The target was UPF0145 protein BC_1012 from Bacillus cereus.

Target sequence: MIVTTTSGIQGKEIIEYIDIVNGEAIMGANIVRDLFASVRDVVGGRAGSYESKLKEARDIAMDEMKELAKQKGANAIVGVDVDYEVVRDGMLMVAVSGTAVRI

Starting minibinder sequence: HEEEIERRLVEELLKNDFFFIILKIMAQYFEQNIDSEEAKEGVIEFLTELLGGSDAVREFFRGMSARELVRFARRVLARVREEAREEARRRLHQ

All structures and binding outcomes described here were computed, and none was measured.

## Trial 1: E12K, K15E, A39L

Binder E12 and K15 had no lasting target contact, and A39, on helix 3, only grazed target F36. The three substitutions left predicted binding about unchanged, so the starting sequence remained the working design. L39 rested against target F36, but that added contact brought no evident benefit.

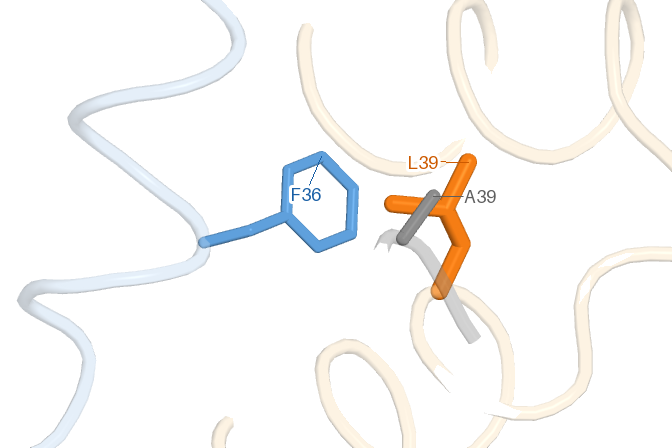
A39L beside target F36, with the old side chain in gray, the new one in orange and the target in blue. Here and below, any dashes link polar atoms that lie close in one sampled model; the text counts only contacts that most of the models share.

## Trial 2: Y29F

Y29, on binder helix 2, lay against target V32, F36, V86 and G90. Y29F yielded a slightly tighter predicted binder and was kept. The ring retained target V32, F36 and V86 and exchanged G90 for R33, suggesting that this largely nonpolar patch did not need the hydroxyl.

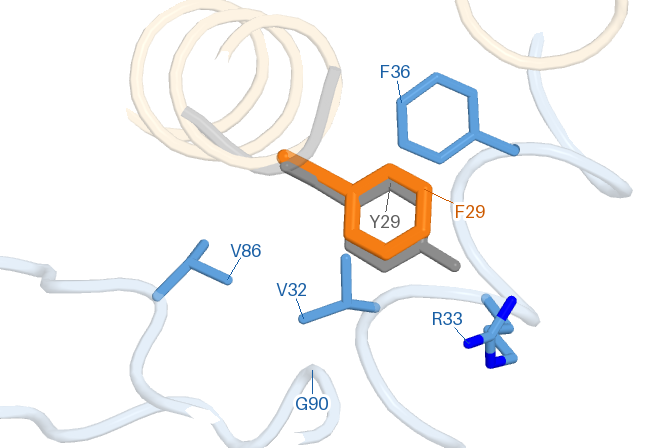
Y29F among target V32, R33, F36, V86 and G90.

## Trial 3: F19R, S54D, E87R

Binder F19, on helix 2, covered target V42 and V43, while binder S54 and E87 made no stable contact. The variant's modelled grip loosened, and it was dropped. R19 hydrogen-bonded to the backbone of target V43, probably a poor exchange for nonpolar packing, though its effect was not isolated.

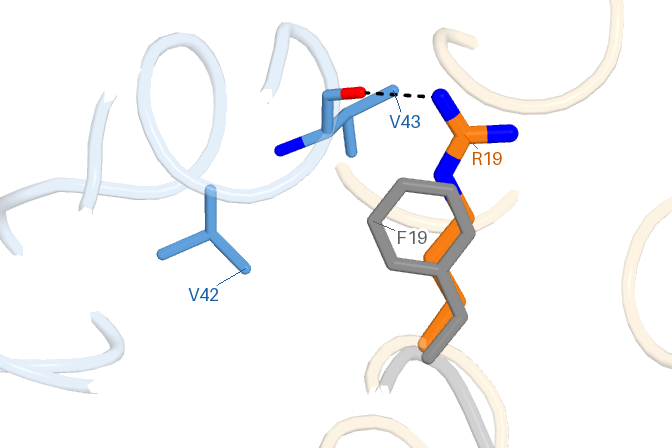
F19R beside target V42 and V43.

## Trial 4: K24N

K24, on binder helix 2, formed a salt bridge with target D83. The computed verdict on K24N was slightly stabilizing for binding, and it was carried forward. N24 only brushed target Y84, while binder I25 gained contact with that ring. The salt bridge was apparently dispensable.

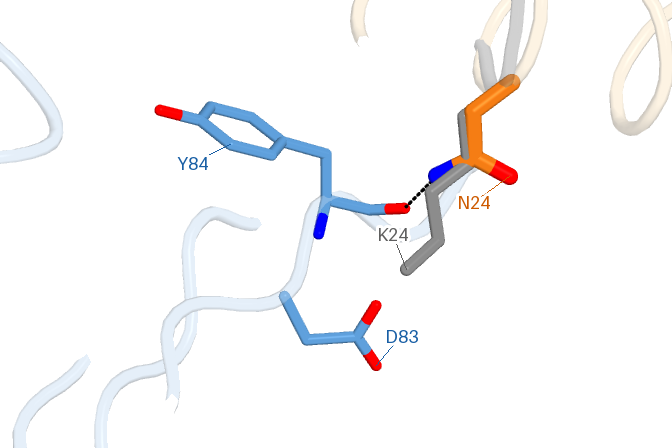
K24N near target D83 and Y84.

## Trial 5: F19A, I21Q

On binder helix 2, F19 touched target V42 and V43, and I21 touched target Y84. Judged against the working design, the pair diminished predicted binding and was set aside. Q21 still met target Y84, but A19 made no lasting contact, and binder F18 and I22 lost target V42. Uncovering that valine was a plausible cause.

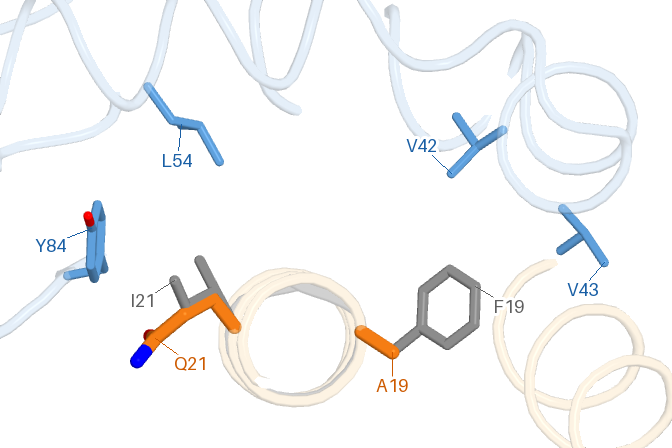
I21Q and F19A with target V42, V43, L54 and Y84.

## Trial 6: D17S, F19L, F29Y

Binder D17 had no stable partner, F19 met target V42 and V43, and F29 met target V32, F36, V86 and G90. With these substitutions in place, predicted binding was stronger, and all three were kept, undoing Y29F.

S17 stayed out of contact, L19 held target V42, and Y29 held target V32, F36 and V86. These contacts did not explain the gain, and no single substitution could be credited.

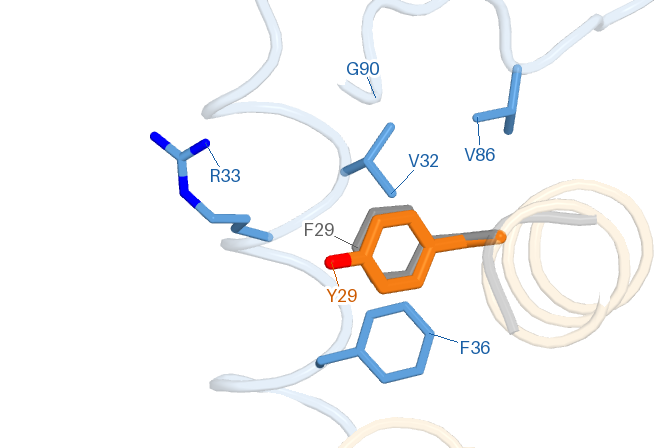
F29Y among target V32, R33, F36, V86 and G90.

## Trial 7: F18H, Q28M

On binder helix 2, F18 lay against target V42, Y50 and E51, while Q28 hydrogen-bonded to the backbone of target Y84 and V86. The pair was a large predicted regression and was discarded.

H18 hydrogen-bonded to target E51 but left V42 and Y50. M28 lay along the target strand without glutamine's hydrogen bonds, having no amide to make them. Either loss could have mattered.

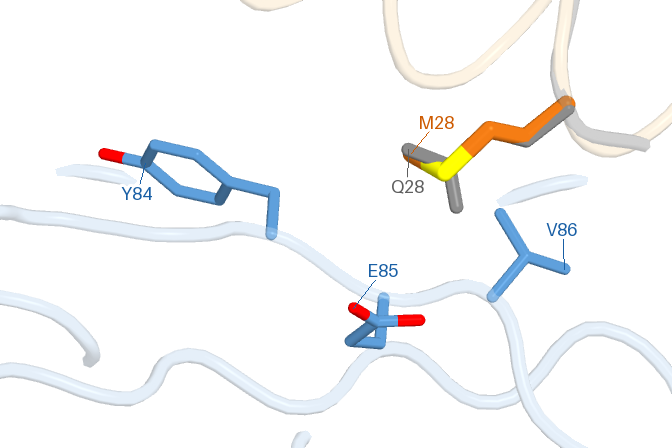
Q28M alongside target Y84, E85 and V86.

## Trial 8: F18L, I22V

Binder F18 touched target V42, Y50 and E51, and I22, a helical turn away, touched target L35, V42 and Y50. The substitutions yielded a looser predicted binder and were not kept. L18 reached only target E51, and V22 only target L35 and V42. The smaller side chains probably left this patch underfilled.

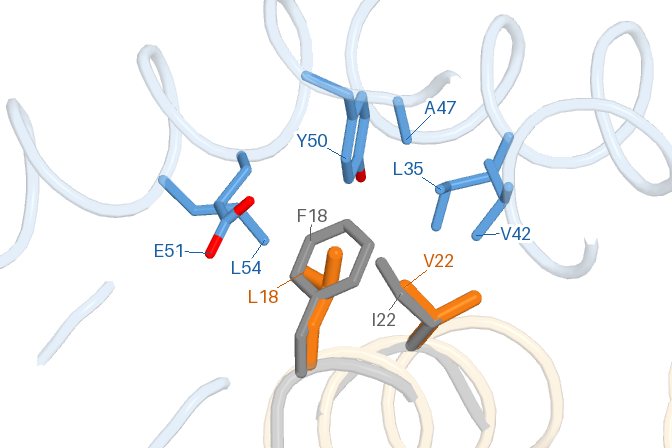
I22V and F18L with target L35, V42, A47, Y50, E51 and L54.

## Trial 9: F18R

This substitution alone replaced the binder ring that met target V42, Y50 and E51. The modelled grip loosened, so F18 stayed. R18 formed a salt bridge with target E51 and a hydrogen bond to the V42 backbone, while binder L19 lost target V42. The polar bonds apparently could not replace aromatic packing.

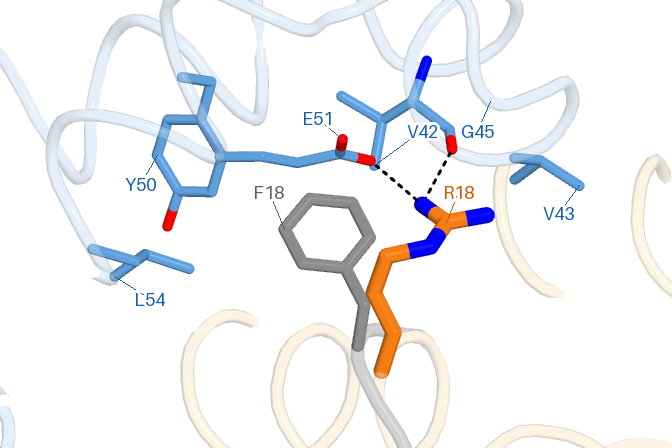
F18R among target V42, V43, G45, Y50, E51 and L54.

## Trial 10: A39L

Binder A39, which skimmed target F36, was now changed alone. The computed verdict was neutral for binding, and alanine was retained. L39 again settled against target F36, suggesting that extra bulk here added little.

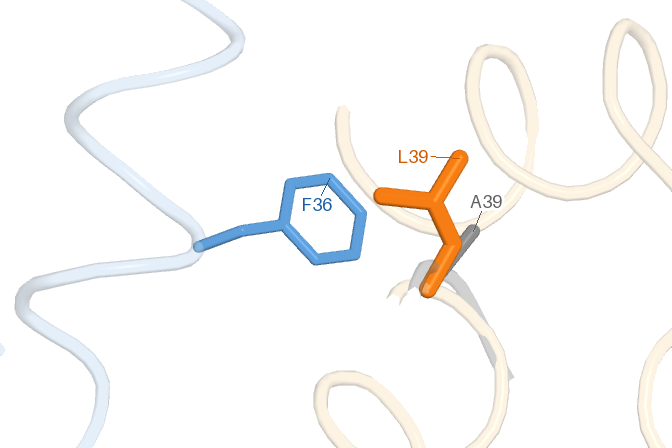
A39L next to target F36.

## Trial 11: F18R, A39F

Binder F18 contacted target V42, Y50 and E51, and A39 scarcely reached target F36. Compared with the working design, the pair reduced predicted binding and was dropped. R18 paired with target E51, and F39 lay against target R33 and F36. As F18R had been unfavorable alone, it was the likelier cause.

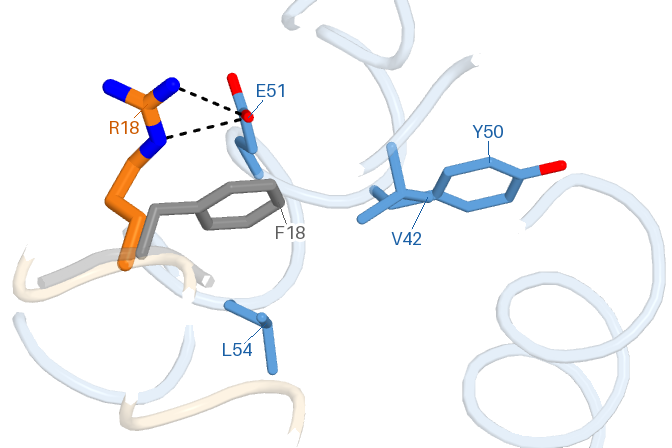
F18R with target V42, Y50, E51 and L54.

## Trial 12: E49W

E49, on binder helix 3, touched target R40 and V43 and formed a salt bridge with that arginine. With E49W in place, predicted binding was weaker, and the working design stood. W49 held only target V43, and binder F18, L19 and I22 all lost target V42. The bulky ring may have disturbed the neighboring packing.

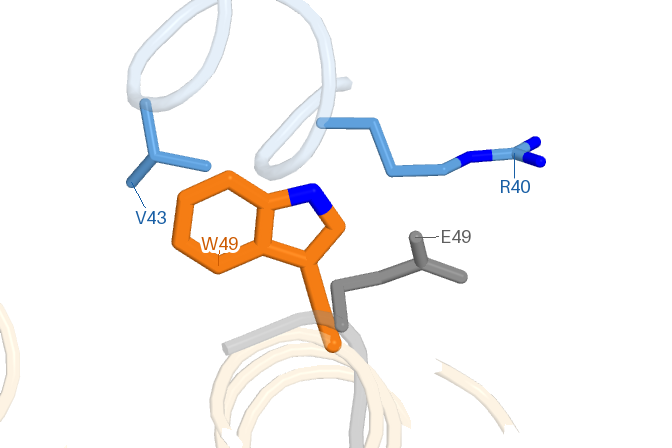
E49W beside target R40 and V43.

## Trial 13: E38F, E49L

On binder helix 3, E38 grazed target F36, while E49 met target V43 and paired with target R40. The substitutions were a slight predicted improvement, and both entered the working design.

F38 rested on target F36, and L49 kept target R40 and V43 without the salt bridge. Nonpolar contact may have outweighed the lost charge pair, but neither substitution was tested alone.

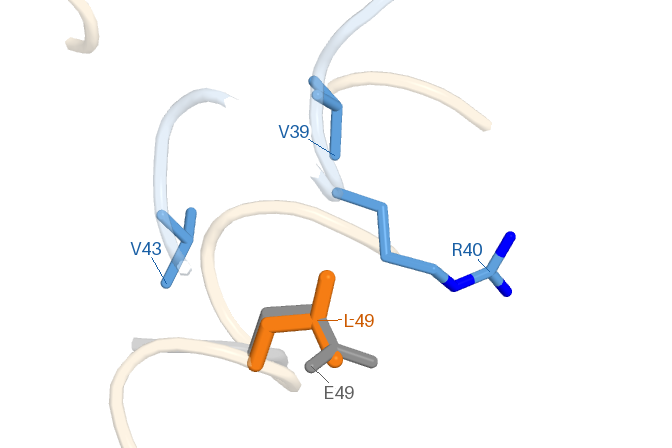
E49L near target V39, R40 and V43.

## Trial 14: Y29Q

Binder Y29 contacted target V32, F36, V86 and G90. Y29Q yielded a binder predicted to be about equivalent to the working design, and was not adopted. Q29 kept only target V32 and F36. New contacts elsewhere, including a hydrogen bond from binder N24 to the target Y84 backbone, may have compensated.

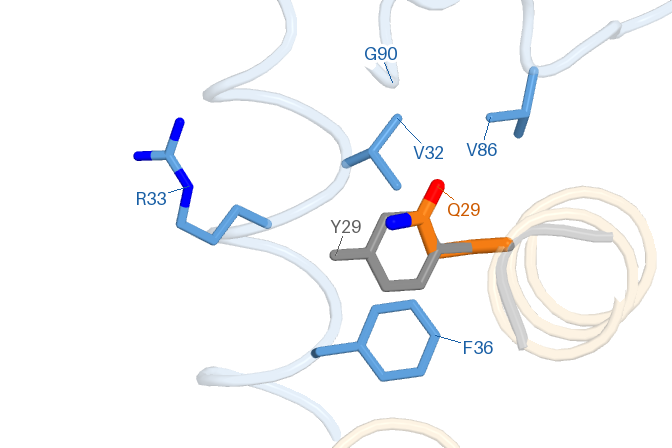
Y29Q among target V32, R33, F36, V86 and G90.

## Trial 15: F18K, E45D, L49Y

Binder F18 touched target V42, E51 and L54. On helix 3, E45 met target V39 and formed a salt bridge with target R40, and L49 touched target R40 and V43. The variant's predicted grip loosened greatly, and it was discarded.

K18 made only a salt bridge with target E51, and the shorter D45 no longer reached target R40. Y49 hydrogen-bonded to that arginine and touched target V39 and V43. Losses at binder positions 18 and 45 probably contributed, though their shares were unknown.

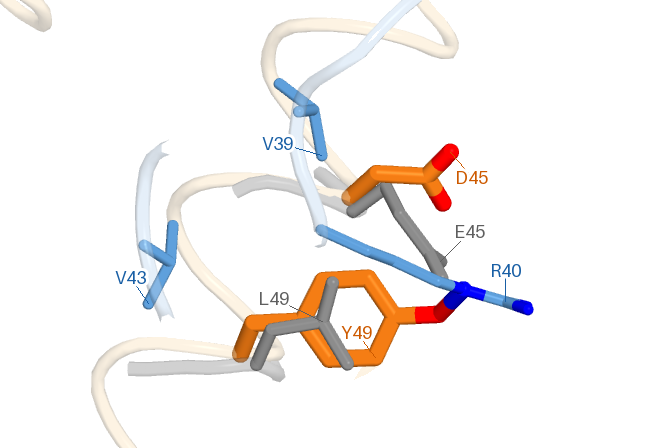
L49Y and E45D with target V39, R40 and V43.

## Trial 16: I21T

Binder I21 leaned on target Y84. With I21T in place, predicted binding was about the same, and isoleucine stayed. T21 still touched target Y84, so a smaller, more polar side chain seemed sufficient.

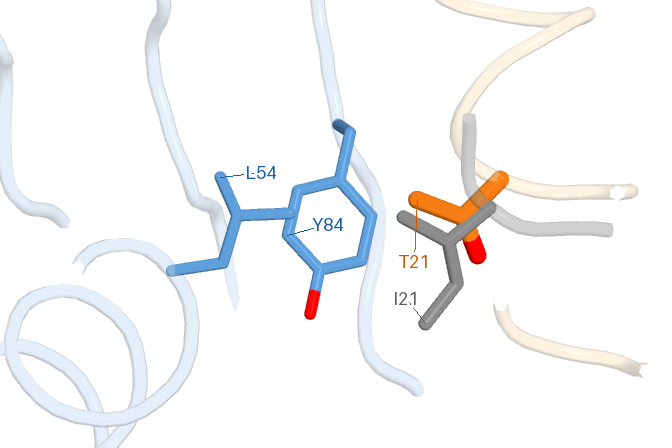
I21T near target L54 and Y84.

## The final design and what the target wants

The best design came from trial 13 and was predicted to bind far better than the start, with moderate confidence in its modelled interface. It carried D17S, F19L, K24N, E38F and E49L.

Final sequence: HEEEIERRLVEELLKNSFLFIILNIMAQYFEQNIDSEFAKEGVIEFLTLLLGGSDAVREFFRGMSARELVRFARRVLARVREEAREEARRRLHQ

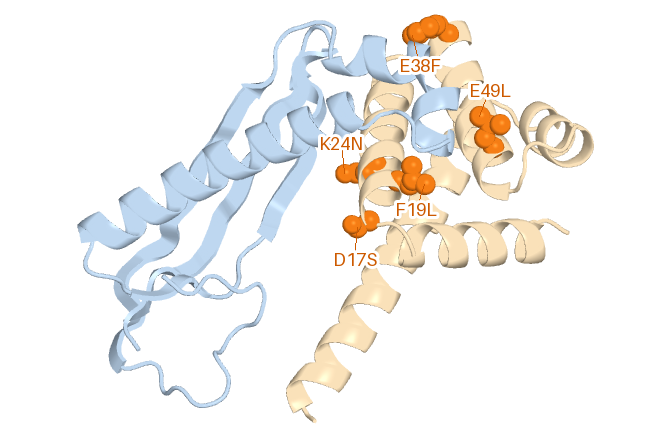
The whole final complex, with the target in pale blue, the binder in pale orange and side chains that differ from the start as orange spheres.

The predictions favored a nonpolar face on binder helix 2, where F18, L19, I22, I25 and M26 covered a surface including target L35, V42, Y50 and L54. Phenylalanine at 18 was the clearest preference, since every variant lacking it fared worse, although only arginine was tested alone. Leucine or phenylalanine suited position 19. The amides of binder Q28 and Q32 hydrogen-bonded to the target's strand backbone, but Q28 was never changed alone and Q32 never at all.

On helix 3, the favored design placed F38 against target F36, F46 against target V39 and V43, and L49 against target R40 and V43, with E45 pairing with that arginine. Binder positions 21, 29 and 39 were more tolerant, and the salt bridges from 24 and 49 appeared expendable.

The predictions argued against trading nonpolar packing around target V42 for polar bonds, and against tryptophan at binder position 49. Less certainly, because the substitutions came in groups, they also disfavored alanine at 19, methionine at 28 and shorter side chains at 22 or 45.